Target, a WYL domain-containing protein from the Terrabacteria group (possibly a single domain of it): MKTIAKPIEMISWTEEDGRIHPVKFKITTHEGERQVYRVLQIYTTELDRVAGNKVYRFTCEIAINAMIKLCEIRYDLDSCRWVLFKI

Starting antibody Fv: VH: QVQLPESGPRLVKPSETLSLTCSVSGESITSSNYQWTWIRQHPGKGLEWIGNIYNTEVAFYSPSLKTRLTISIDTSKNQFYLRLNSATAADTAVYYCARIRSKLLDEYTYSRYFDVWGQGTTVTVSS VL: DIVMTQSPLSLPVTPGEPASISCRSSQSLLDRDGNDGLDWYLQKPGQSPQLLIYLASRRASGVPDRFSGSGSGTYFTLKISRVEAEDVGVYYCMQNLQLPYTFGQGTKVEIK

Folding the sequences together gives this model.
């Protein structure tokens, strides 16, 4: 996977016990085109502490065009920002 | 052990809808890391992937069938379904349900393969 | 669509001798991490297909070590070091790199 660290718009789902799941997200390309991707599966969810911030790391499966790819999505619990970190 | 029996009508008239059910036993269809798949094999020919569905209800279809094909899942019945509209003789085949197992082997490697297949059911589209 | 082409389509064999089946893809099956999205399946007479090899070279659980897969990119080989009578059937390669997933035409292995 390649690090791109791109901020994304995310629709997420939170269970009653507070567990959060990425569902689908939007990326704006350099050409200004908006592309929507669905999270097909979540393989792992890890909670890290980095420089005092709590960050969820999700290893996910998505479809881009006809290709099924792994990606890493991050959610910073302090800023409440979602990032497509690796693809 | 996981089993995937197929069921549905064996004879379908042209222009009617081909409908099949895969009943999953020995495992919950809501388990993650699986894709629930339909594959067909025309008489005397090879295998053709026609589509799959994730437990999130996201489905993918073969481009050649996409306009006629719906795959759906019912987690309460532990079943998934094939619906192929406007059947023609070209849709005559043995239909298999199959499970794709996806597994993360390490940070950079994951496998994806059909690990379980049903027995297959023959569907004939004829007047 | 990625076209998968197998050779030979028919392979008569003598038990105890080696056998080899090739598979070519119209596009490279290597992903960004260097893994080939290629499987080999065997359909024995009257049975559903079963997995032999995944990721081009890894044997599935319970598959005898006389089966080996090799190759990368666009050209792949399945080898059987010593064919047994139970190895008869149709062998398929399949790519899972991109949708639609596609199979080769099949190679029918049968006893001479």
């Amino acid at each position: 996977m390649k690090t791109i660290a791109k901020p994304i718009e995310m629709i997420s789902w939170t269970e009653e016990d507070g567990r959060i799941h990425p569902v689908k997200f939007k990326i704006t390309t350099h050409e200004g085109e908006r592309q929507v991707y669905r999270v097909l599966q979540i393989y792992t969810t890890e909670l890290d502490r980095v420089a005092g911030n709590k960050v969820y790391r999700f290893t996910c499966e998505i479809a881009i065009n006809a290709m099924i790819k792994l990606c890493e999505i991050r959610y910073d619990l302090d800023s409440c920002r979602w990032v497509l970190f690796k693809i | 052990q996981v089993q995937l029996p197929e069921s549905g009508p064996r004879l379908v008239k042209p222009s009617e809808t081909l409908s099949l059910t895969c009943s999953v036993s020995g495992e919950s269809i809501t388990s993650s890391n699986y894709q629930w798949t339909w594959i067909r094999q025309h008489p005397g020919k090879g295998l053709e992937w026609i589509g799959n569905i994730y437990n999130t209800e996201v489905a993918f279809y073969s481009p050649s069938l996409k306009t006629r094909l719906t795959i759906s899942i019912d987690t309460s019945k532990n079943q998934f379904y094939l619906r192929l509209n406007s059947a023609t003789a070209a849709d005559t085949a043995v239909y298999y349900c199959a499970r794709i197992r996806s597994k993360l082997l390490d940070e950079y490697t994951y496998s994806r393969y059909f690990d379980v297949w049903g027995q297959g059911t023959t569907v004939t589209v004829s007047s | 669509d990625i076209v998968m082409t197998q050779s030979p389509l028919s392979l008569p064999v003598t038990p105890g001798e080696p056998a080899s089946i090739s598979c070519r893809s119209s596009q490279s099956l290597l992903d960004r991490d260097g893994n080939d999205g290629l499987d080999w399946y065997l359909q024995k007479p009257g049975q559903s297909p079963q997995l032999l090899i995944y990721l081009a070279s890894r044997r599935a659980s319970g598959v005898p070590d006389r089966f080996s897969g090799s190759g990368s990119g666009t050209y792949f080989t399945l080898k059987i070091s010593r064919v047994e009578a139970e190895d008869v059937g149709v062998y398929y390669c399949m790519q899972n790199l991109q949708l639609p997933y596609t199979f080769g035409q099949g190679t029918k292995v049968e006893i001479k």

The site lies mainly on the target's strands, including Leu40, Gln41, Tyr43, Glu61 and Met67 to Leu70, with Met1 and Ala66 in loops. At the start, the heavy chain covers Leu40, Tyr43 and Glu61, while the light chain meets Met1, Ala66 and Met67. Numbering is sequential along each chain rather than by an antibody scheme. All structures and binding outcomes here are computed, not measured.

## Round 1: Heavy-chain 108

Mutating heavy-chain Tyr108 to Arg leaves predicted binding essentially unchanged. The CDR-H3 tyrosine only grazes target Met1, and arginine finds no lasting partner. This position seems to contribute little, and the starting design remains the current lead.

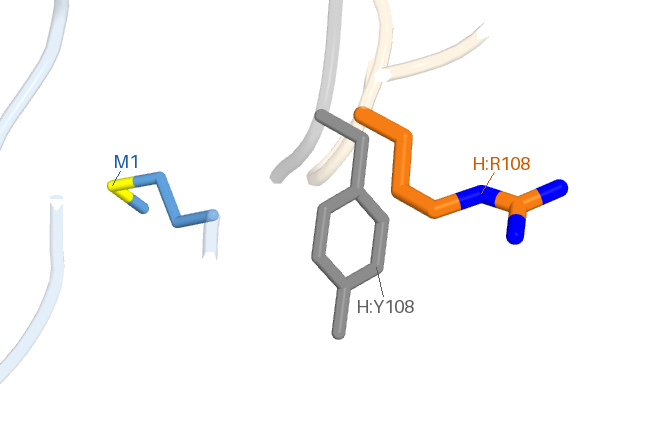
Heavy-chain Tyr108 to Arg near target Met1, with the old side chain gray, the new one orange and target residues blue. Each close-up shows one of several predicted models, with close polar atoms joined by dashes; the description keeps to bonds found in a majority of the models.

## Round 2: Heavy-chain 107

Heavy-chain Glu107 to Asn ranks about level with the current lead and is not kept. Both side chains merely brush target Met1 from CDR-H3, so the negative charge appears dispensable at this stage.

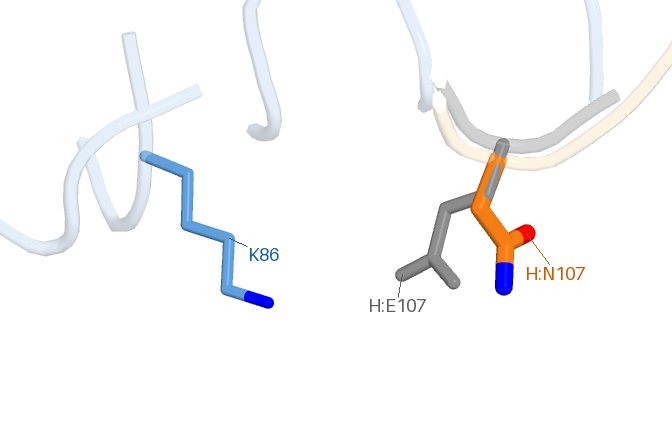
Heavy-chain Glu107 to Asn, shown with target Lys86.

## Round 3: Heavy-chain 34 and 102

Heavy-chain Tyr34 to Asn, together with Ser102 to Trp, sharply reduces predicted binding. In the current lead, Tyr34 of CDR-H1 makes a backbone hydrogen bond with target Gln41, and Ser102 of CDR-H3 rests against target Tyr43. The variant cannot be placed reliably and is discarded. Tryptophan may crowd a space suited to serine, but either mutation could be responsible.

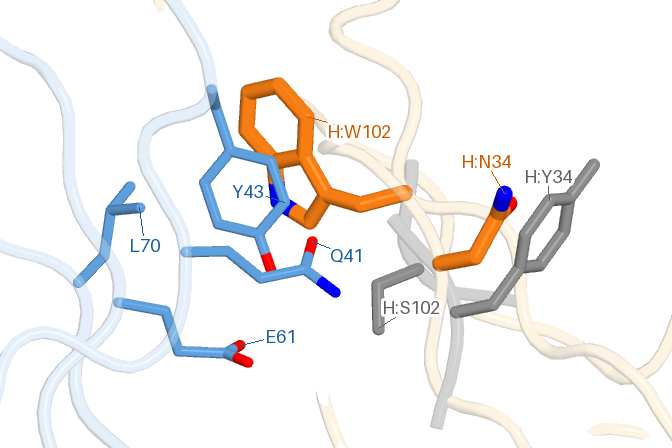
Heavy-chain Tyr34 to Asn and Ser102 to Trp, with target Gln41, Tyr43, Glu61 and Leu70.

## Round 4: Heavy-chain 34 and 104

With heavy-chain Tyr34 to Asp and Leu104 to Tyr, the design ranks far worse. No dependable complex emerges, so both residues stay as they were. The pair replaces the aromatic residue near target Gln41 and enlarges a CDR-H3 side chain lying against target Tyr43, and these effects cannot be separated.

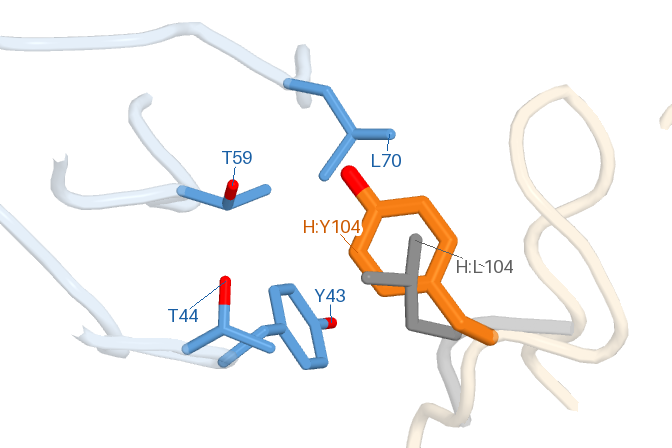
Heavy-chain Leu104 to Tyr, laid onto the earlier design's pose, with target Tyr43, Thr44, Thr59 and Leu70.

## Round 5: Heavy-chain 33

Heavy-chain Asn33 to Trp improves predicted binding. The CDR-H1 asparagine touches target Tyr43 and has a backbone hydrogen bond with target Gln41. Tryptophan gives up that bond but keeps the Tyr43 contact, where its broad ring probably buries more surface.

Other contacts shift too. Heavy-chain Thr56 gains a hydrogen bond to the target's Leu40 backbone, and heavy-chain Tyr110 to target Glu61, while heavy-chain Tyr34 loses its bond with target Gln41. This variant becomes the current lead.

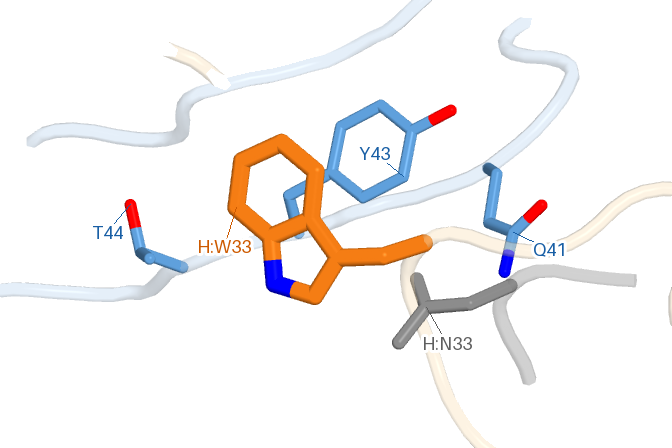
Heavy-chain Asn33 to Trp, with target Gln41, Tyr43 and Thr44.

## Round 6: Heavy-chain 60

Changing heavy-chain Phe60 to Lys greatly reduces predicted binding. The CDR-H2 ring sits against a hydrophobic patch formed by target Leu40, Ala63 and Ile68, whereas the lysine variant has no credible binding position. A flexible, charged side chain is probably a poor match for this patch, and Phe60 stays.

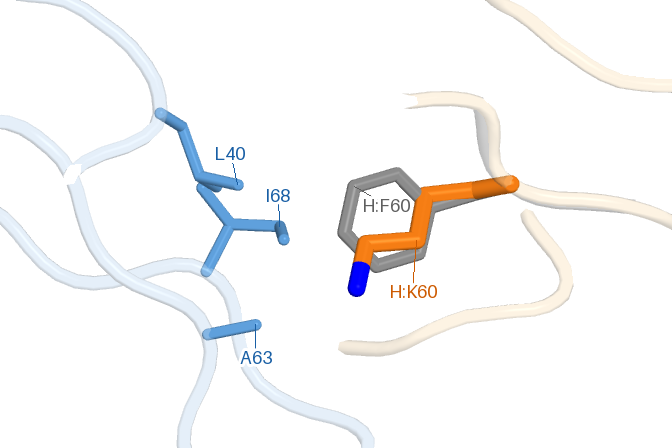
Heavy-chain Phe60 to Lys, laid onto the earlier design's pose, with target Leu40, Ala63 and Ile68.

## Round 7: Light-chain 33

Light-chain Asp33 to Phe ranks far below the current lead. The CDR-L1 aspartate hydrogen-bonds to the backbone of target Met1, which a phenylalanine side chain cannot do. Losing that bond may contribute, although the variant's placement is too uncertain to show how. Asp33 is retained.

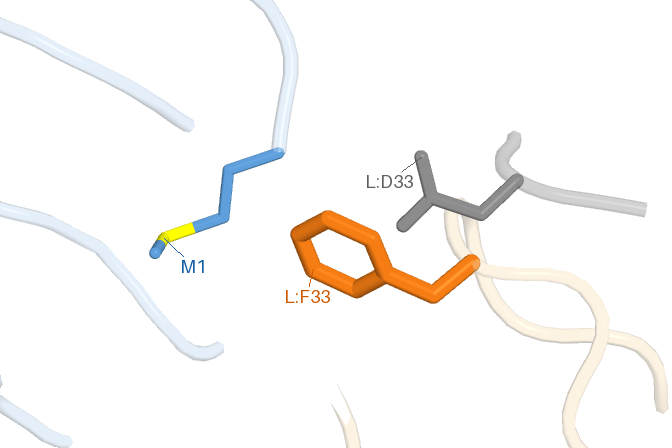
Light-chain Asp33 to Phe beside target Met1.

## Round 8: Heavy-chain 104 and light-chain 99

Predicted binding is much reduced by heavy-chain Leu104 to Met with light-chain Leu99 to Phe. Yet methionine touches target Leu70, as the leucine now does. In CDR-L3, phenylalanine preserves both the backbone-to-backbone hydrogen bond with target Ala66 and the packing against target Ile68. That target isoleucine loses heavy-chain Phe60 as a neighbor and gains light-chain Tyr101. These contacts do not explain so large a drop, and neither mutation is kept.

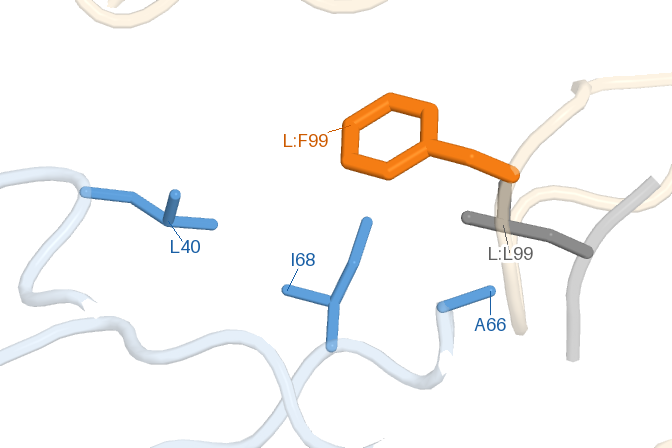
Light-chain Leu99 to Phe, with target Leu40, Ala66 and Ile68.

## Round 9: Heavy-chain 58 and light-chain 98

Heavy-chain Val58 to Asn, paired with light-chain Gln98 to Trp, ranks better. In CDR-H2, asparagine keeps valine's contacts with target Arg38 and Leu40. In CDR-L3, glutamine lies against target Ala66, while tryptophan settles on target Met67, whose sulfur-bearing side chain suits an aromatic ring.

Light-chain Leu97 also gains a backbone-to-backbone hydrogen bond with target Ile68. A closer CDR-L3 fit is a plausible explanation, though neither mutation is tested alone. Both enter the current lead.

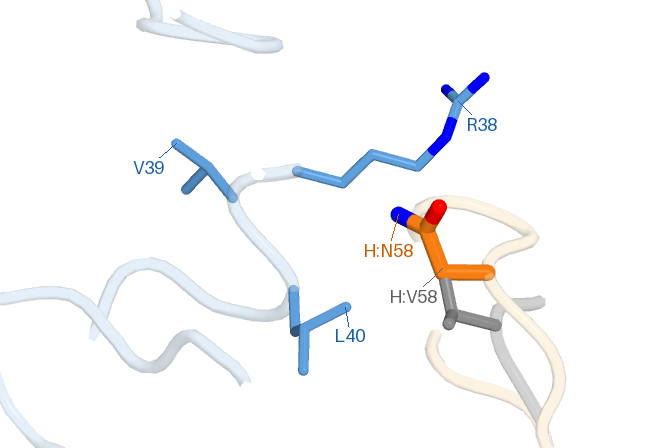
Heavy-chain Val58 to Asn, with target Arg38, Val39 and Leu40.

## Round 10: Heavy-chain 110

Replacing heavy-chain Tyr110 with Val improves predicted binding. The smaller CDR-H3 residue still contacts target Tyr43 and Leu70, and heavy-chain Leu104 now reaches target Thr59. A compact side chain may let the loop settle more snugly, enough to outweigh heavy-chain Glu107 approaching the like-charged target Glu72. Val110 is carried forward.

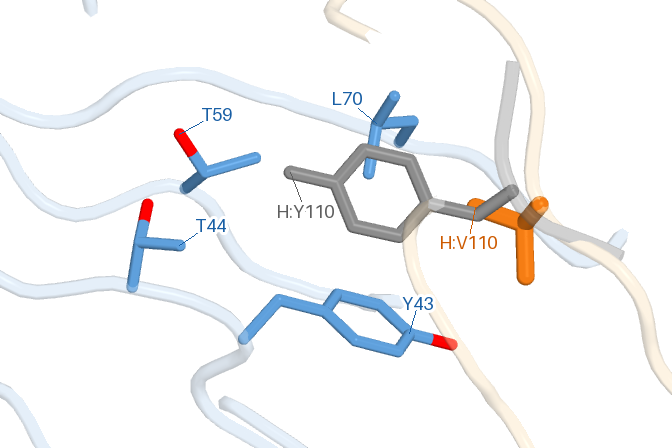
Heavy-chain Tyr110 to Val, with target Tyr43, Thr44, Thr59 and Leu70.

## Round 11: Heavy-chain 34 and 104

Heavy-chain Tyr34 to Pro plus Leu104 to Asp ranks far worse and is dropped. The variant has no reliable placement. Tyr34 by now only skims target Gln41, but proline could distort its loop. Aspartate brings a charge to where leucine nestles among target Tyr43, Thr59 and Leu70. Either change could account for the loss.

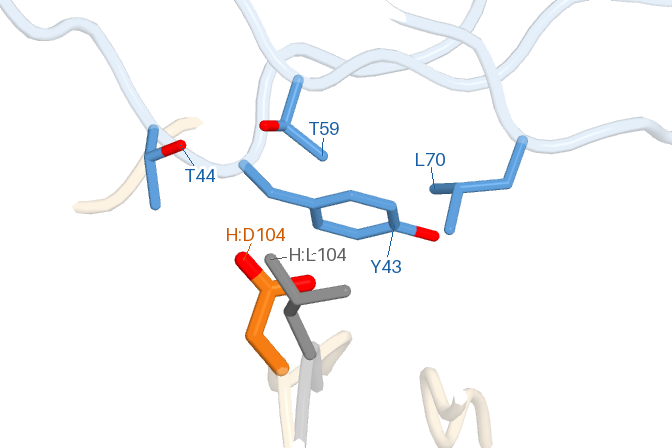
Heavy-chain Leu104 to Asp, with target Tyr43, Thr44, Thr59 and Leu70.

## Round 12: Heavy-chain 112 and light-chain 97

Combining heavy-chain Arg112 to Pro with light-chain Leu97 to Tyr strongly reduces predicted binding. In the current lead, Arg112 of CDR-H3 forms a salt bridge with target Glu61 and leans on target Ile68. Leu97 touches target Met67 and pairs its backbone with that of Ile68. Proline cannot make the salt bridge, but without a trustworthy complex the cause remains open. Neither mutation is adopted.

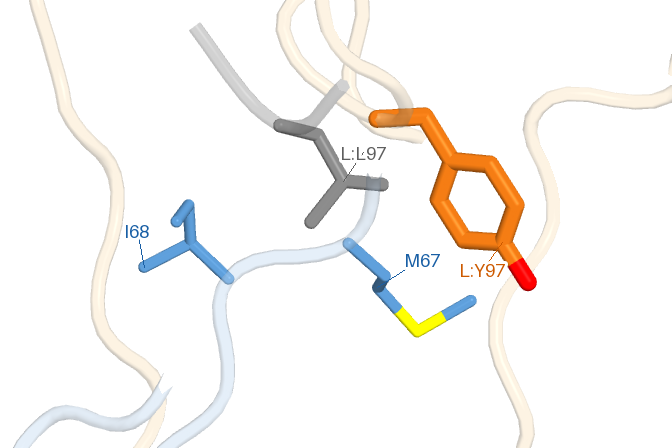
Light-chain Leu97 to Tyr, with target Met67 and Ile68.

## Round 13: Light-chain 101

Light-chain Tyr101 to Trp ranks worse. Both rings make only glancing contact with target Ile68. However, light-chain Leu97 loses its backbone bond to Ile68, and heavy-chain Val110 leaves target Tyr43. The larger CDR-L3 residue may shift the interface at a cost that new CDR-H1 contacts do not repay. Tyr101 stays.

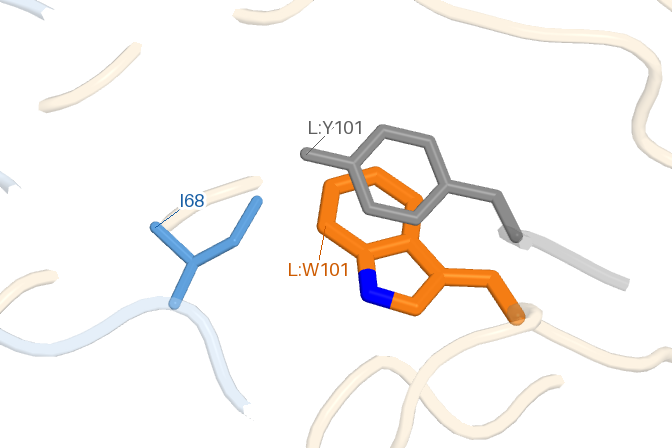
Light-chain Tyr101 to Trp beside target Ile68.

## Round 14: Heavy-chain 58 and light-chain 32

Predicted binding is improved by heavy-chain Asn58 to Ile together with light-chain Arg32 to Asp. Isoleucine keeps the contacts with target Arg38 and Leu40, offering the leucine a nonpolar partner. In CDR-L1, arginine holds a positive charge near the equally positive target Lys69, whereas aspartate forms a salt bridge with it.

Turning repulsion into attraction is an appealing explanation, but the pair must share the credit. Both mutations join the current lead.

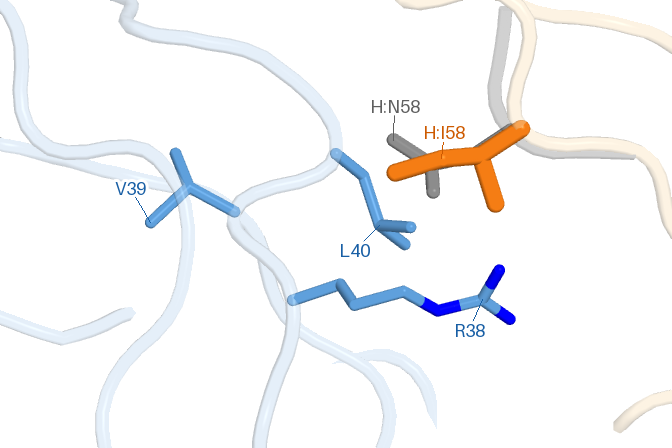
Heavy-chain Asn58 to Ile, with target Arg38, Val39 and Leu40.

## Round 15: Heavy-chain 112

Heavy-chain Arg112 to Tyr ranks far worse. Tyrosine looks well connected, hydrogen-bonding to target Tyr43 and Glu61 and still touching target Ile68. The salt bridge is gone, however, as is the bond from heavy-chain Thr56 to the target's Leu40 backbone. Neutral hydrogen bonds apparently cannot replace the charge pairing with Glu61, so arginine remains.

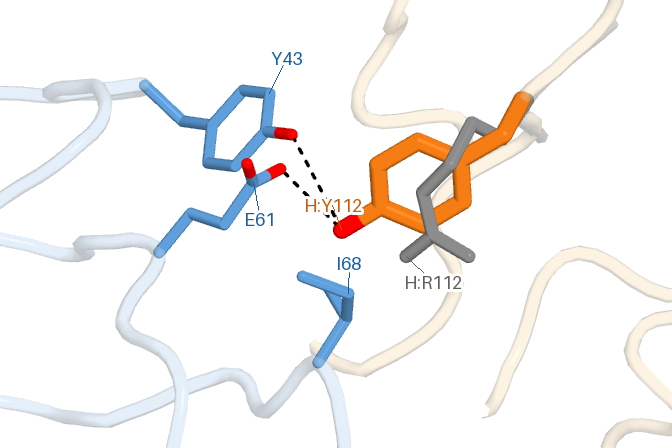
Heavy-chain Arg112 to Tyr, with target Tyr43, Glu61 and Ile68.

## Round 16: Heavy-chain 56 and light-chain 33

Heavy-chain Thr56 to Leu with light-chain Asp33 to Phe reduces predicted binding. In CDR-H2, leucine loses threonine's hydrogen bond to the target's Leu40 backbone and finds no steady contact. Phenylalanine this time packs against target Met1 and Leu70, but forfeits the bond to the Met1 backbone. Heavy-chain Trp33 and Tyr54 also lose hydrogen bonds, to target Ile42 and Glu61 respectively. The added packing seems not to compensate, and the pair is set aside.

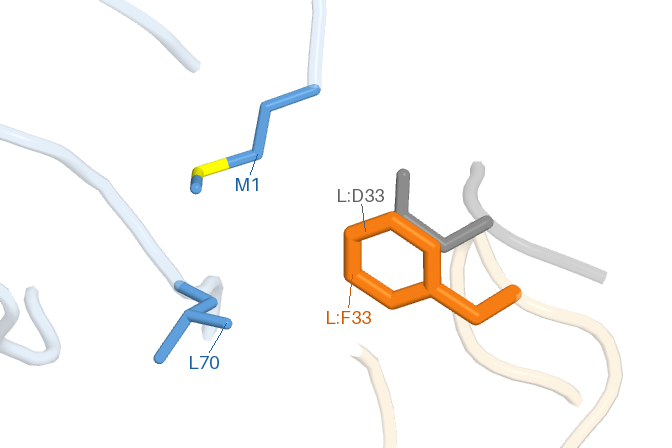
Light-chain Asp33 to Phe, with target Met1 and Leu70.

## Round 17: Light-chain 33

With light-chain Asp33 to Asn, predicted binding is about unchanged. Asparagine preserves the hydrogen bond to the target's Met1 backbone. Taken with the phenylalanine variants, this suggests that a small hydrogen-bonding group matters more here than charge. The current lead keeps aspartate.

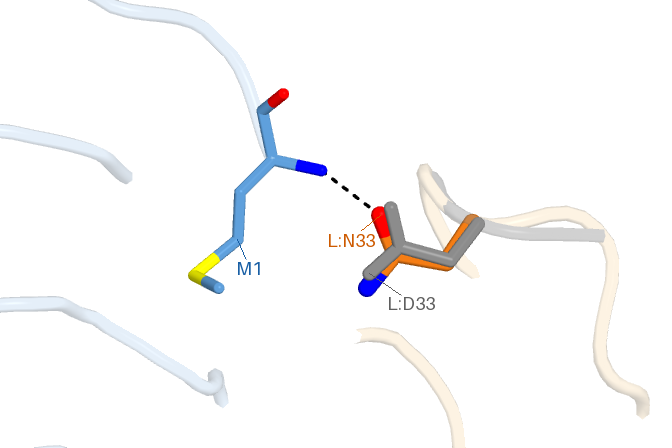
Light-chain Asp33 to Asn beside target Met1.

## Round 18: Heavy-chain 112

On its own, heavy-chain Arg112 to Pro greatly reduces predicted binding and is not kept. The variant yields no convincing complex. Like tyrosine, proline lacks the charge to pair with target Glu61, and it may also distort CDR-H3. This mutation could therefore suffice to explain round 12, leaving the effect of light-chain Leu97 to Tyr unknown.

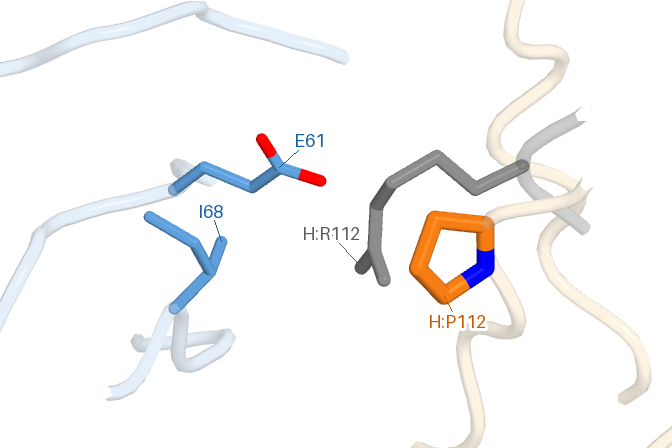
Heavy-chain Arg112 to Pro, with target Glu61 and Ile68.

## The resulting design

The best design is the lead from round 14. It ranks far better than the start, and its interface is predicted with confidence. It carries heavy-chain Asn33 to Trp, Val58 to Ile and Tyr110 to Val, with light-chain Arg32 to Asp and Gln98 to Trp.

Final sequence: VH: QVQLPESGPRLVKPSETLSLTCSVSGESITSSWYQWTWIRQHPGKGLEWIGNIYNTEIAFYSPSLKTRLTISIDTSKNQFYLRLNSATAADTAVYYCARIRSKLLDEYTVSRYFDVWGQGTTVTVSS VL: DIVMTQSPLSLPVTPGEPASISCRSSQSLLDDDGNDGLDWYLQKPGQSPQLLIYLASRRASGVPDRFSGSGSGTYFTLKISRVEAEDVGVYYCMQNLWLPYTFGQGTKVEIK

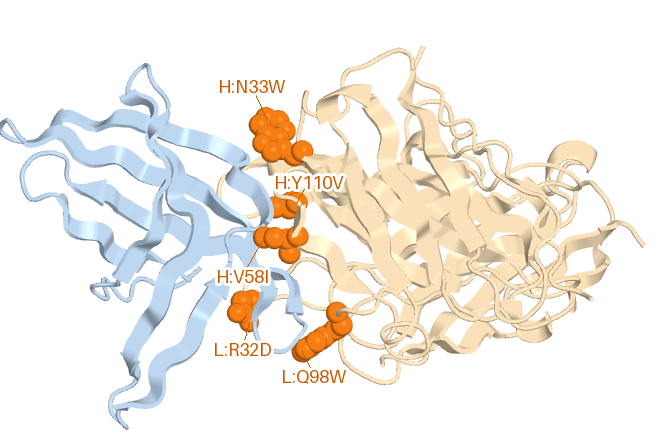
The whole final complex, with the target pale blue, the antibody pale orange and side chains that differ from the start as orange spheres.

The predictions favor nonpolar packing framed by complementary charges. Around target Tyr43 and Leu70, they favor a large aromatic at heavy-chain 33, leucine at 104 and compact valine at 110. Target Leu40 is covered by heavy-chain Tyr54, Ile58 and Phe60, and target Met67 by light-chain Leu97 and Trp98. Target Glu61 calls for arginine at heavy-chain 112, while target Lys69 appears to suit an acid at light-chain 32. Small polar side chains at heavy-chain 56 and light-chain 33 bond to the target's backbone, as do the backbones of light-chain 97 and 99.

The predictions disfavor lysine at heavy-chain 60, loss of the heavy-chain 112 arginine, phenylalanine at light-chain 33 and extra bulk at light-chain 101. Heavy-chain Tyr34, Ser102 and Leu104 and light-chain Leu99 are also safer left alone, although the evidence against changing them comes only from paired mutations.